Interviewer: The target is shikimate kinase from Actinomycetes.

Target sequence: MTRVLITGMSGAGKTTLLDELGRRGHRTVDTDYGGWVLADGQWDEPRMTALLARHDDIVVSGTVENQGRFYGRFHHVVLLSAPLDVLLRRVAARADNPYGRTGEQRAQIAEYHRTVEPLLRRGATLELDGRQPVAALADAVERLL

Starting minibinder: MEELEKFLSFAEALEMAFGIRKFLKEQGAKTKKEKDEAIDEYLKKVSGSPDEEMAEIWKEVFA

Here is the predicted structure of the unmutated complex.
Amino acid sequence: MTRVLITGMSGAGKTTLLDELGRRGHRTVDTDYGGWVLADGQWDEPRMTALLARHDDIVVSGTVENQGRFYGRFHHVVLLSAPLDVLLRRVAARADNPYGRTGEQRAQIAEYHRTVEPLLRRGATLELDGRQPVAALADAVERLL
Amino acid sequence: MEELEKFLSFAEALEMAFGIRKFLKEQGAKTKKEKDEAIDEYLKKVSGSPDEEMAEIWKEVFA
């Protein structure tokens, strides 16, 4: 019975990994959807607190500015990482979101990767290489559960 | 990044990094000088009299 956070930069593969874990029958919450993230970019703290209090076997994904306040409620914090060039290619290739296709947008992604990912790495209990096949990533997360 | 541990918890450092990024974007800060000035302004606003060593670390991070 384990609570796991999967975090990382846009384009690292968090949504794909979480979908695979859900397909395998795990309880999952992708906080990028469903109103978990407020207009200011923070998790809704009462709602997140209640979610984690109700479940001791759950995989949550997200990357938000107040996530560190919740690290004591997760047994594992997994950083899903990838080299910047991989992140940029994946973001640009997305059919549903054109963000990351201009030079200015790529510069923003690069700045974010440089300034935020090292902090996420510092807070992580495990790092996974997002270039691995999703099945291998899901296997690794399942070993924590 | 490890140098920030003298001044900030992990959670505080992460929140401050996001806050600085959002403020730099709001200010349209593009040059090193503009970024440094905006970082000084942001840190004064959120902490009053920020440690100069911490401020220099952030300026290097966002350079």
């Amino acid at each position: 019975m384990t609570r796991v956070l999967i975090t990382g930069m846009s384009g690292a593969g968090k949504t794909t990994l979480l979908d695979e874990l859900g397909r395998r029958g795990h309880r999952t919450v992708d906080t990028d959807y469903g109103g978990w993230v407020l207009a200011d970019g923070q998790w809704d703290e009462p709602r997140m607190t209640a979610l984690l209090a109700r479940h001791d076997d759950i995989v949550v994904s997200g990357t938000v500015e107040n996530q560190g306040r919740f690290y004591g409620r997760f047994h594992h914090v997994v950083l899903l990482s990838a080299p910047l060039d991989v992140l940029l290619r994946r973001v640009a290739a997305r059919a549903d979101n054109p963000y990351g296709r201009t030079g200015e947008q790529r510069a923003q992604i690069a700045e974010y990767h440089r300034t935020v990912e090292p902090l996420l790495r510092r807070g992580a209990t495990l790092e996974l290489d997002g270039r691995q096949p999703v099945a291998a990533l899901a296997d690794a997360v399942e070993r924590l559960l | 990044m490890e140098e920030l541990e003298k001044f900030l918890s992990f959670a505080e450092a992460l929140e401050m990094a996001f806050g600085i990024r959002k403020f730099l974007k709001e200010q349209g800060a593009k040059t090193k000088k503009e970024k440094d000035e905006a970082i000084d302004e942001y840190l004064k606003k959120v902490s009053g009299s920020p440690d100069e060593e911490m401020a220099e670390i952030w300026k290097e991070v966002f350079a």

Designer: All structures and binding changes here are computed predictions, not observations.

Interviewer: The first round is E15R+A17L, in binder helix 2. E15 touches target N66 and forms a salt bridge with R69, while A17 grazes L119. Does the pair strengthen the binder's hold?

Designer: No, predicted binding weakens, so the starting design remains the baseline. L17 meets target T115, V116 and L119. R15 reaches Q42 and E45 but sits near R69, where repulsion may outweigh those gains.

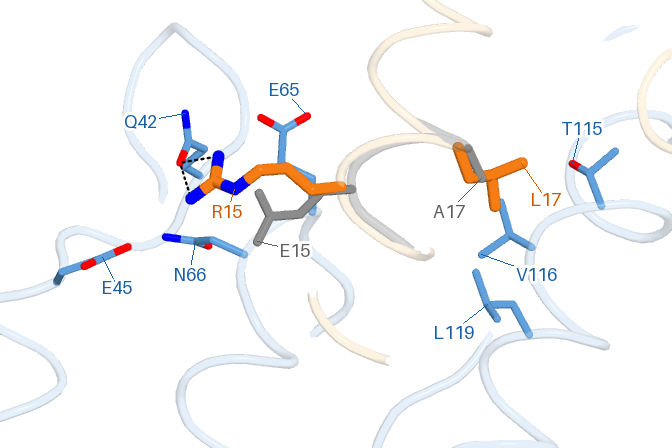
E15R+A17L, with old side chains gray, new ones orange, and target residues including Q42, E45 and L119 blue. In every panel, a dashed line is a polar contact in that particular model; the text goes by what most predictions agree on, which may be fewer bonds.

Interviewer: Binder loop residue L8 just brushes target R122. True or false: L8S costs binding.

Designer: True, the predicted loss is large, and the binder cannot be placed reliably. That faint contact doesn't explain it.

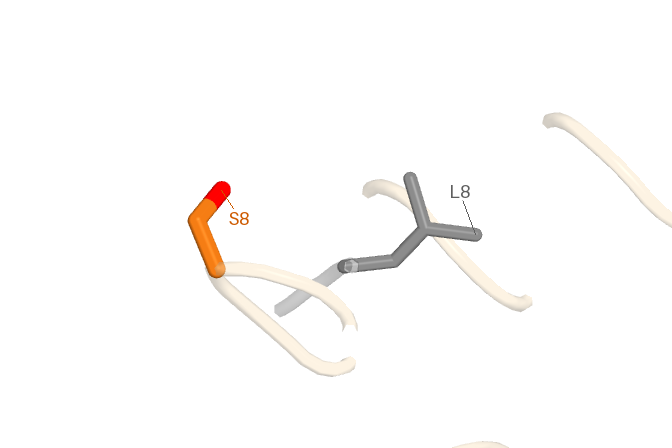
L8S laid onto the earlier pose, with no target residue close enough to draw.

Interviewer: Binder E15 pairs with target R69, and F18, also in helix 2, nestles against V64, E65, Y112 and V116. Does E15D+F18A strengthen binding?

Designer: No, predicted binding is far weaker, with no dependable pose. A shorter acid and a missing ring could each contribute.

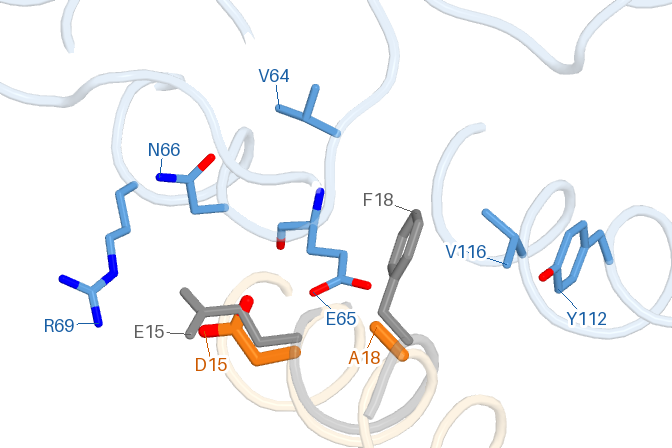
E15D+F18A beside target V64, E65, R69, Y112 and V116.

Interviewer: Binder A11 in helix 2 touches target G68, and F62 in helix 4 touches T115. Claim: A11N+F62N and the baseline bind about equally.

Designer: False, the variant is predicted to bind better and becomes the baseline. N11 still meets G68, N62 only skims target E111 and T115, and binder A13 gains L119. Neither substitution can be credited alone.

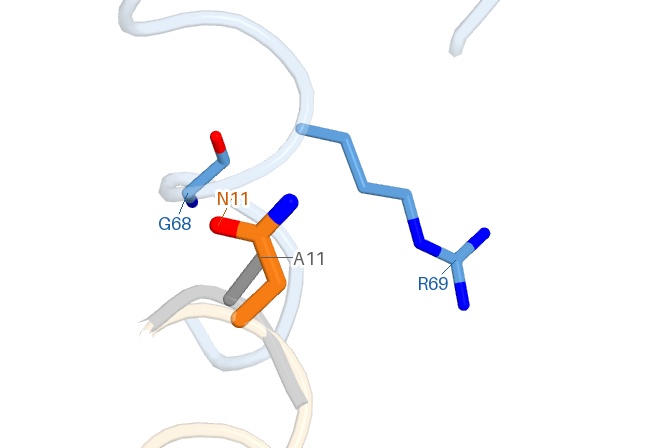
A11N beside target G68 and R69.

Interviewer: Binder E5 in helix 1 pairs with target R122. K22 in helix 2 pairs with E65 and hydrogen-bonds to the D40 backbone. How does E5V+K22A affect recognition?

Designer: Predicted recognition suffers badly, leaving the pose uncertain. Removing the salt bridges probably matters, though their effects can't be separated.

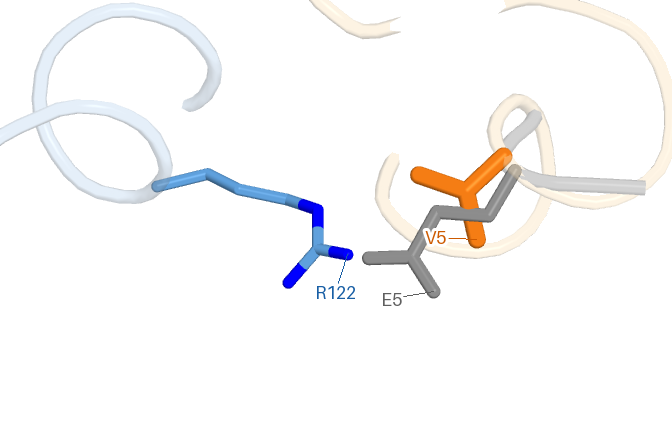
E5V beside target R122.

Interviewer: Binder F18 still rests against target V64, E65, Y112 and V116. Does F18L tighten the hold?

Designer: No, modelled binding is much weaker, with no clear placement. Leucine is hydrophobic but probably cannot fill this site as a flat ring does.

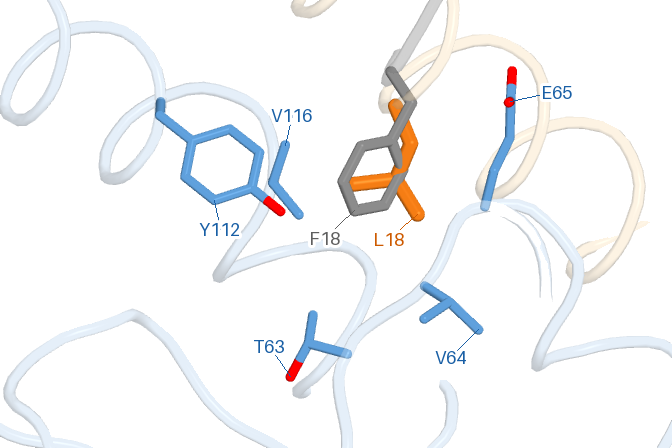
F18L among target V64, E65, Y112 and V116.

Interviewer: Binder R21, in helix 2, lies along target Y112 and T115 and forms a salt bridge with E111. True or false: R21H costs binding.

Designer: True, predicted binding drops. H21 keeps those neighbours and hydrogen-bonds to T115, but this mostly neutral side chain loses the salt bridge, a likely cause.

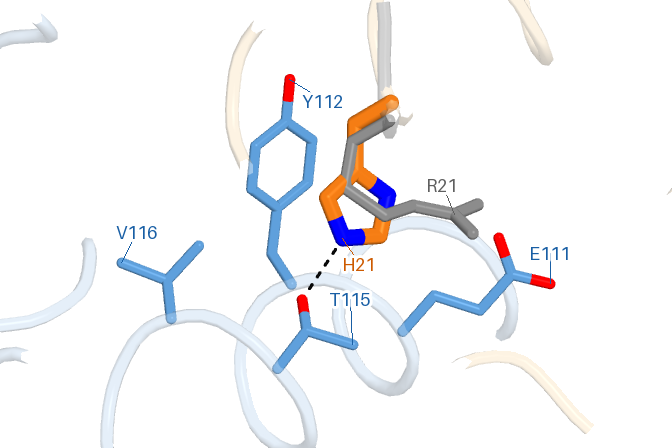
R21H beside target E111, Y112 and T115.

Interviewer: Binder E15 now touches target E65 while pairing with R69. Does E15Y strengthen binding?

Designer: No, computed binding falls sharply, and no trustworthy pose emerges. R69 probably needs the negative partner that tyrosine removes.

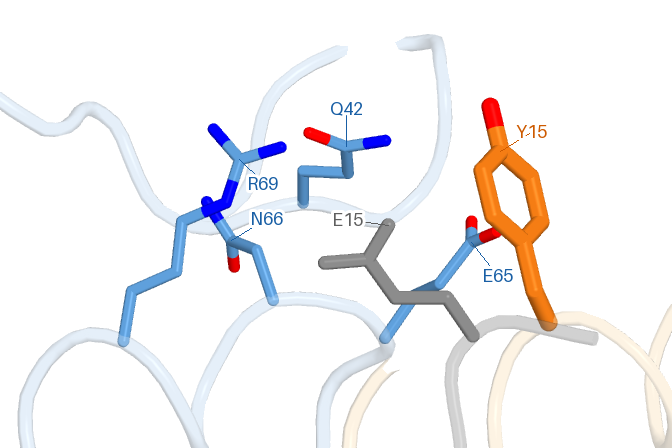
E15Y near target Q42, E65, N66 and R69.

Interviewer: E15F replaces that same partner of target R69. Claim: it binds about as well as the baseline.

Designer: False, it is predicted to bind far worse, again without a settled pose. That also suggests a ring cannot stand in for the charge.

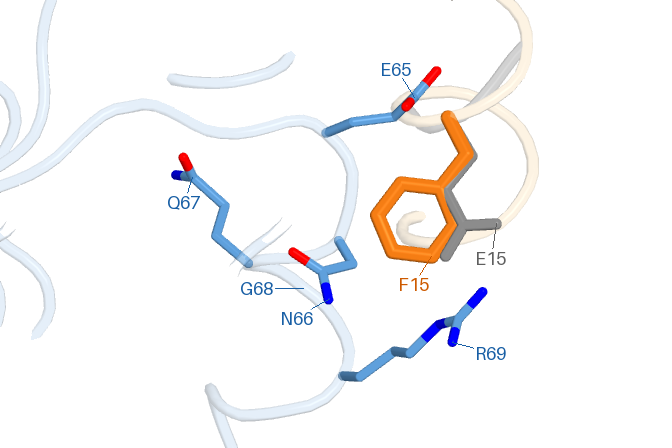
E15F laid onto the earlier pose, near target E65, N66 and R69.

Interviewer: Binder F18 sits against target V64, E65, Y112 and V116, while W58 in helix 4 grazes L119. What does F18W+W58V do to recognition?

Designer: Predicted recognition suffers greatly. W18 trades V64 for T63, and V58 makes no lasting target contact. The larger ring may fit poorly, or losing W58 may unsettle the binder's fold.

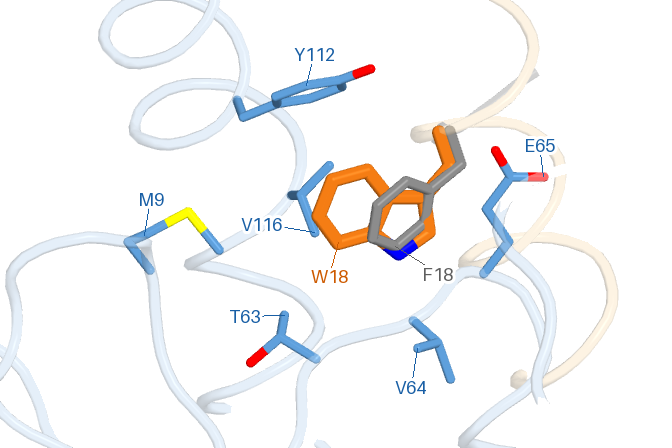
F18W among target T63, V64, E65, Y112 and V116.

Interviewer: Binder V61, in helix 4, leans on target T115. Does V61I strengthen the hold?

Designer: Yes, predicted binding strengthens, making this the baseline. I61 keeps T115 and recovers a backbone hydrogen bond to target R114 present at the start. Its extra carbon may seat the helix end better.

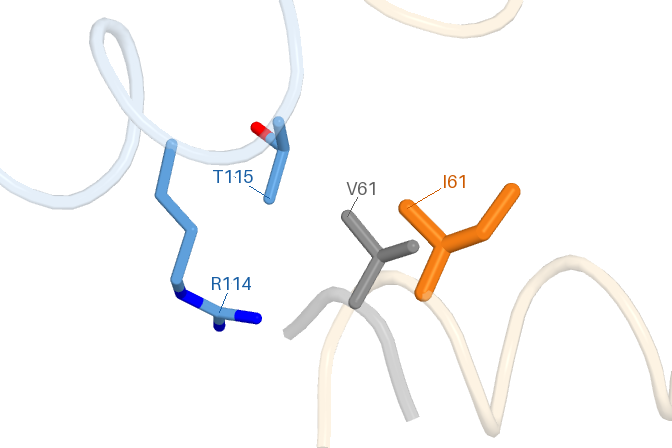
V61I beside target R114 and T115.

Interviewer: Binder loop residue S49 has no persistent target contact. True or false: S49E costs binding.

Designer: False, predicted binding is about the same, and the baseline keeps serine. E49 doesn't engage the target either, which probably explains the tolerance.

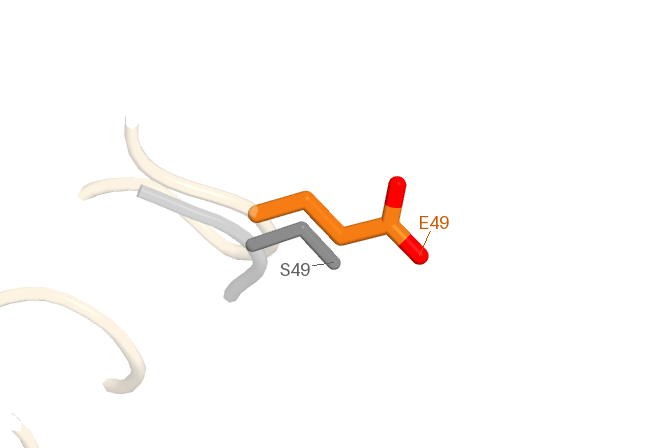
S49E, with no target residue close enough to draw.

Interviewer: Binder N11 now touches target G68 and hydrogen-bonds to its backbone. Does N11S strengthen binding?

Designer: Yes, modelled binding improves, and S11 joins the baseline. It stays against G68 and bonds to the R69 backbone instead, while binder F10, L14 and E15 regain G68, Q67 and N66, respectively. A smaller side chain may let helix 2 settle closer.

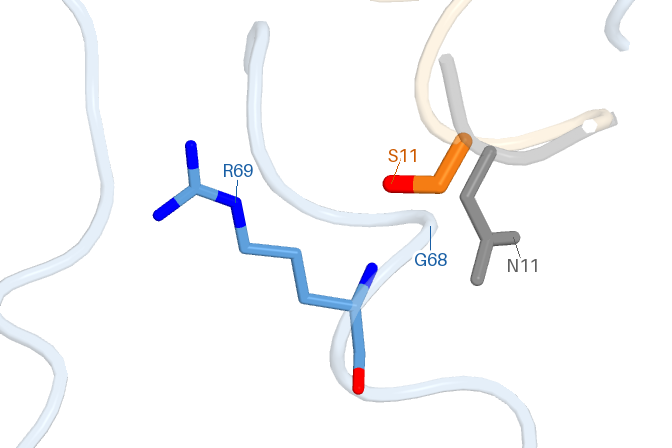
N11S beside target G68 and R69.

Interviewer: In this baseline, binder R21 touches target Y112 and T115 and pairs with E111, but lies near positive R114. Claim: R21H binds about equally here.

Designer: False, it is predicted to bind worse. H21 touches E111 and Y112 but loses T115 and the salt bridge. Relief from R114 apparently doesn't compensate.

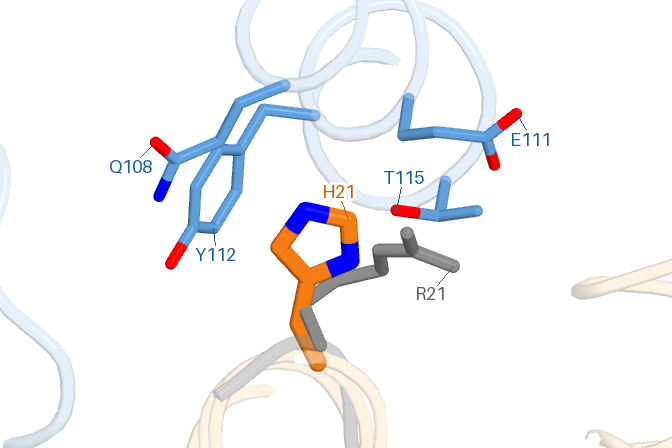
R21H near target Q108, E111, Y112 and T115.

Interviewer: Binder S11 bonds to the backbone of target R69, and R21 pairs with E111. Can you explain the effect of S11D+R21M on recognition?

Designer: Predicted recognition deteriorates steeply. D11 still touches G68, and M21 touches E111, Y112 and T115, but the hydrogen bond and salt bridge are gone. Either loss could matter.

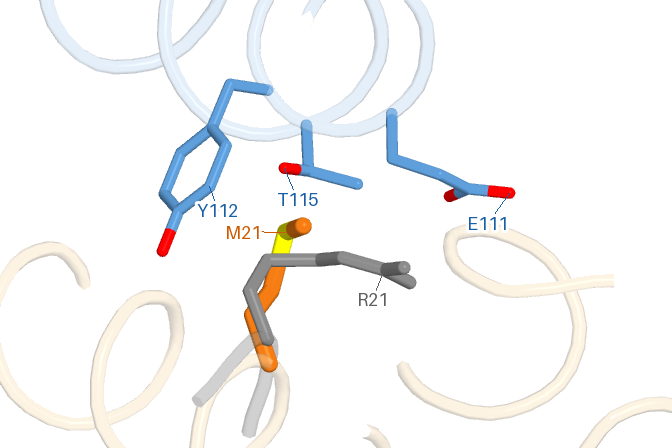
R21M beside target E111, Y112 and T115.

Interviewer: Binder loop residue S9 has no regular target partner, whereas R21 has E111. Does S9T+R21H improve the hold?

Designer: No, predicted binding weakens. T9 stays unengaged, H21 lacks the salt bridge, and binder S11 loses its bond to R69. Binder K35 now pairs with E111, apparently without making up the difference.

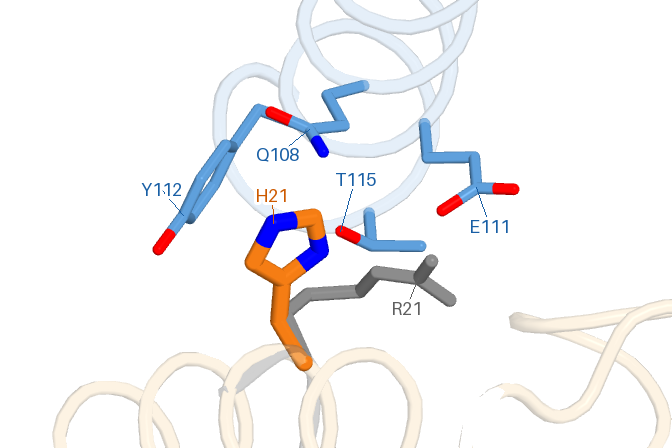
R21H with target Q108, E111, Y112 and T115.

Interviewer: M1, at the binder's N-terminus, lies against target T115, P118 and L119. True or false: M1W costs binding.

Designer: True, the predicted cost is large. W1 touches the same residues, so contacts don't explain it. A rigid ring may suit this patch less than flexible methionine.

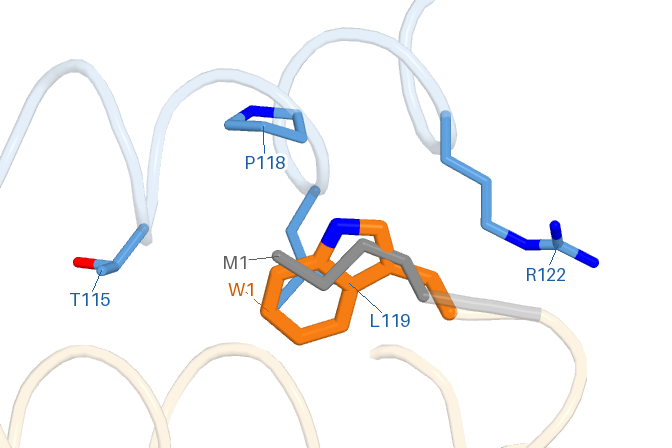
M1W beside target T115, P118, L119 and R122.

Interviewer: Which design is best overall?

Designer: The one carrying A11S+V61I+F62N relative to the start. It is predicted to bind far better, with a confidently modelled interface.

Its sequence: MEELEKFLSFSEALEMAFGIRKFLKEQGAKTKKEKDEAIDEYLKKVSGSPDEEMAEIWKEINA

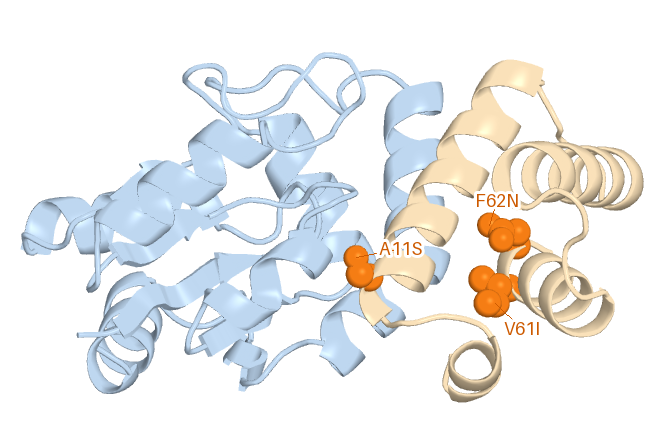
The final complex, with the target pale blue, the binder pale orange, and side chains that differ from the start as orange spheres.

Interviewer: What does this target want from a binder?

Designer: The predictions favor an interface carried by binder helix 2. Phenylalanine at 18 fits against target V64, E65, Y112 and V116, with further packing from binder F10 near Y71 and L14 near L120. Complementary charges surround them: binder E15 with target R69, R21 with E111, and probably K22 with E65 and E5 with R122, though those last two change only together.

They also favor small, polar serine at binder position 11, beside the target backbone at G68 and R69, isoleucine at 61 against T115, and methionine over tryptophan at 1. They argue against resizing F18, giving up the charges at 15 and 21, or replacing L8 with serine, even though L8 scarcely reaches the target.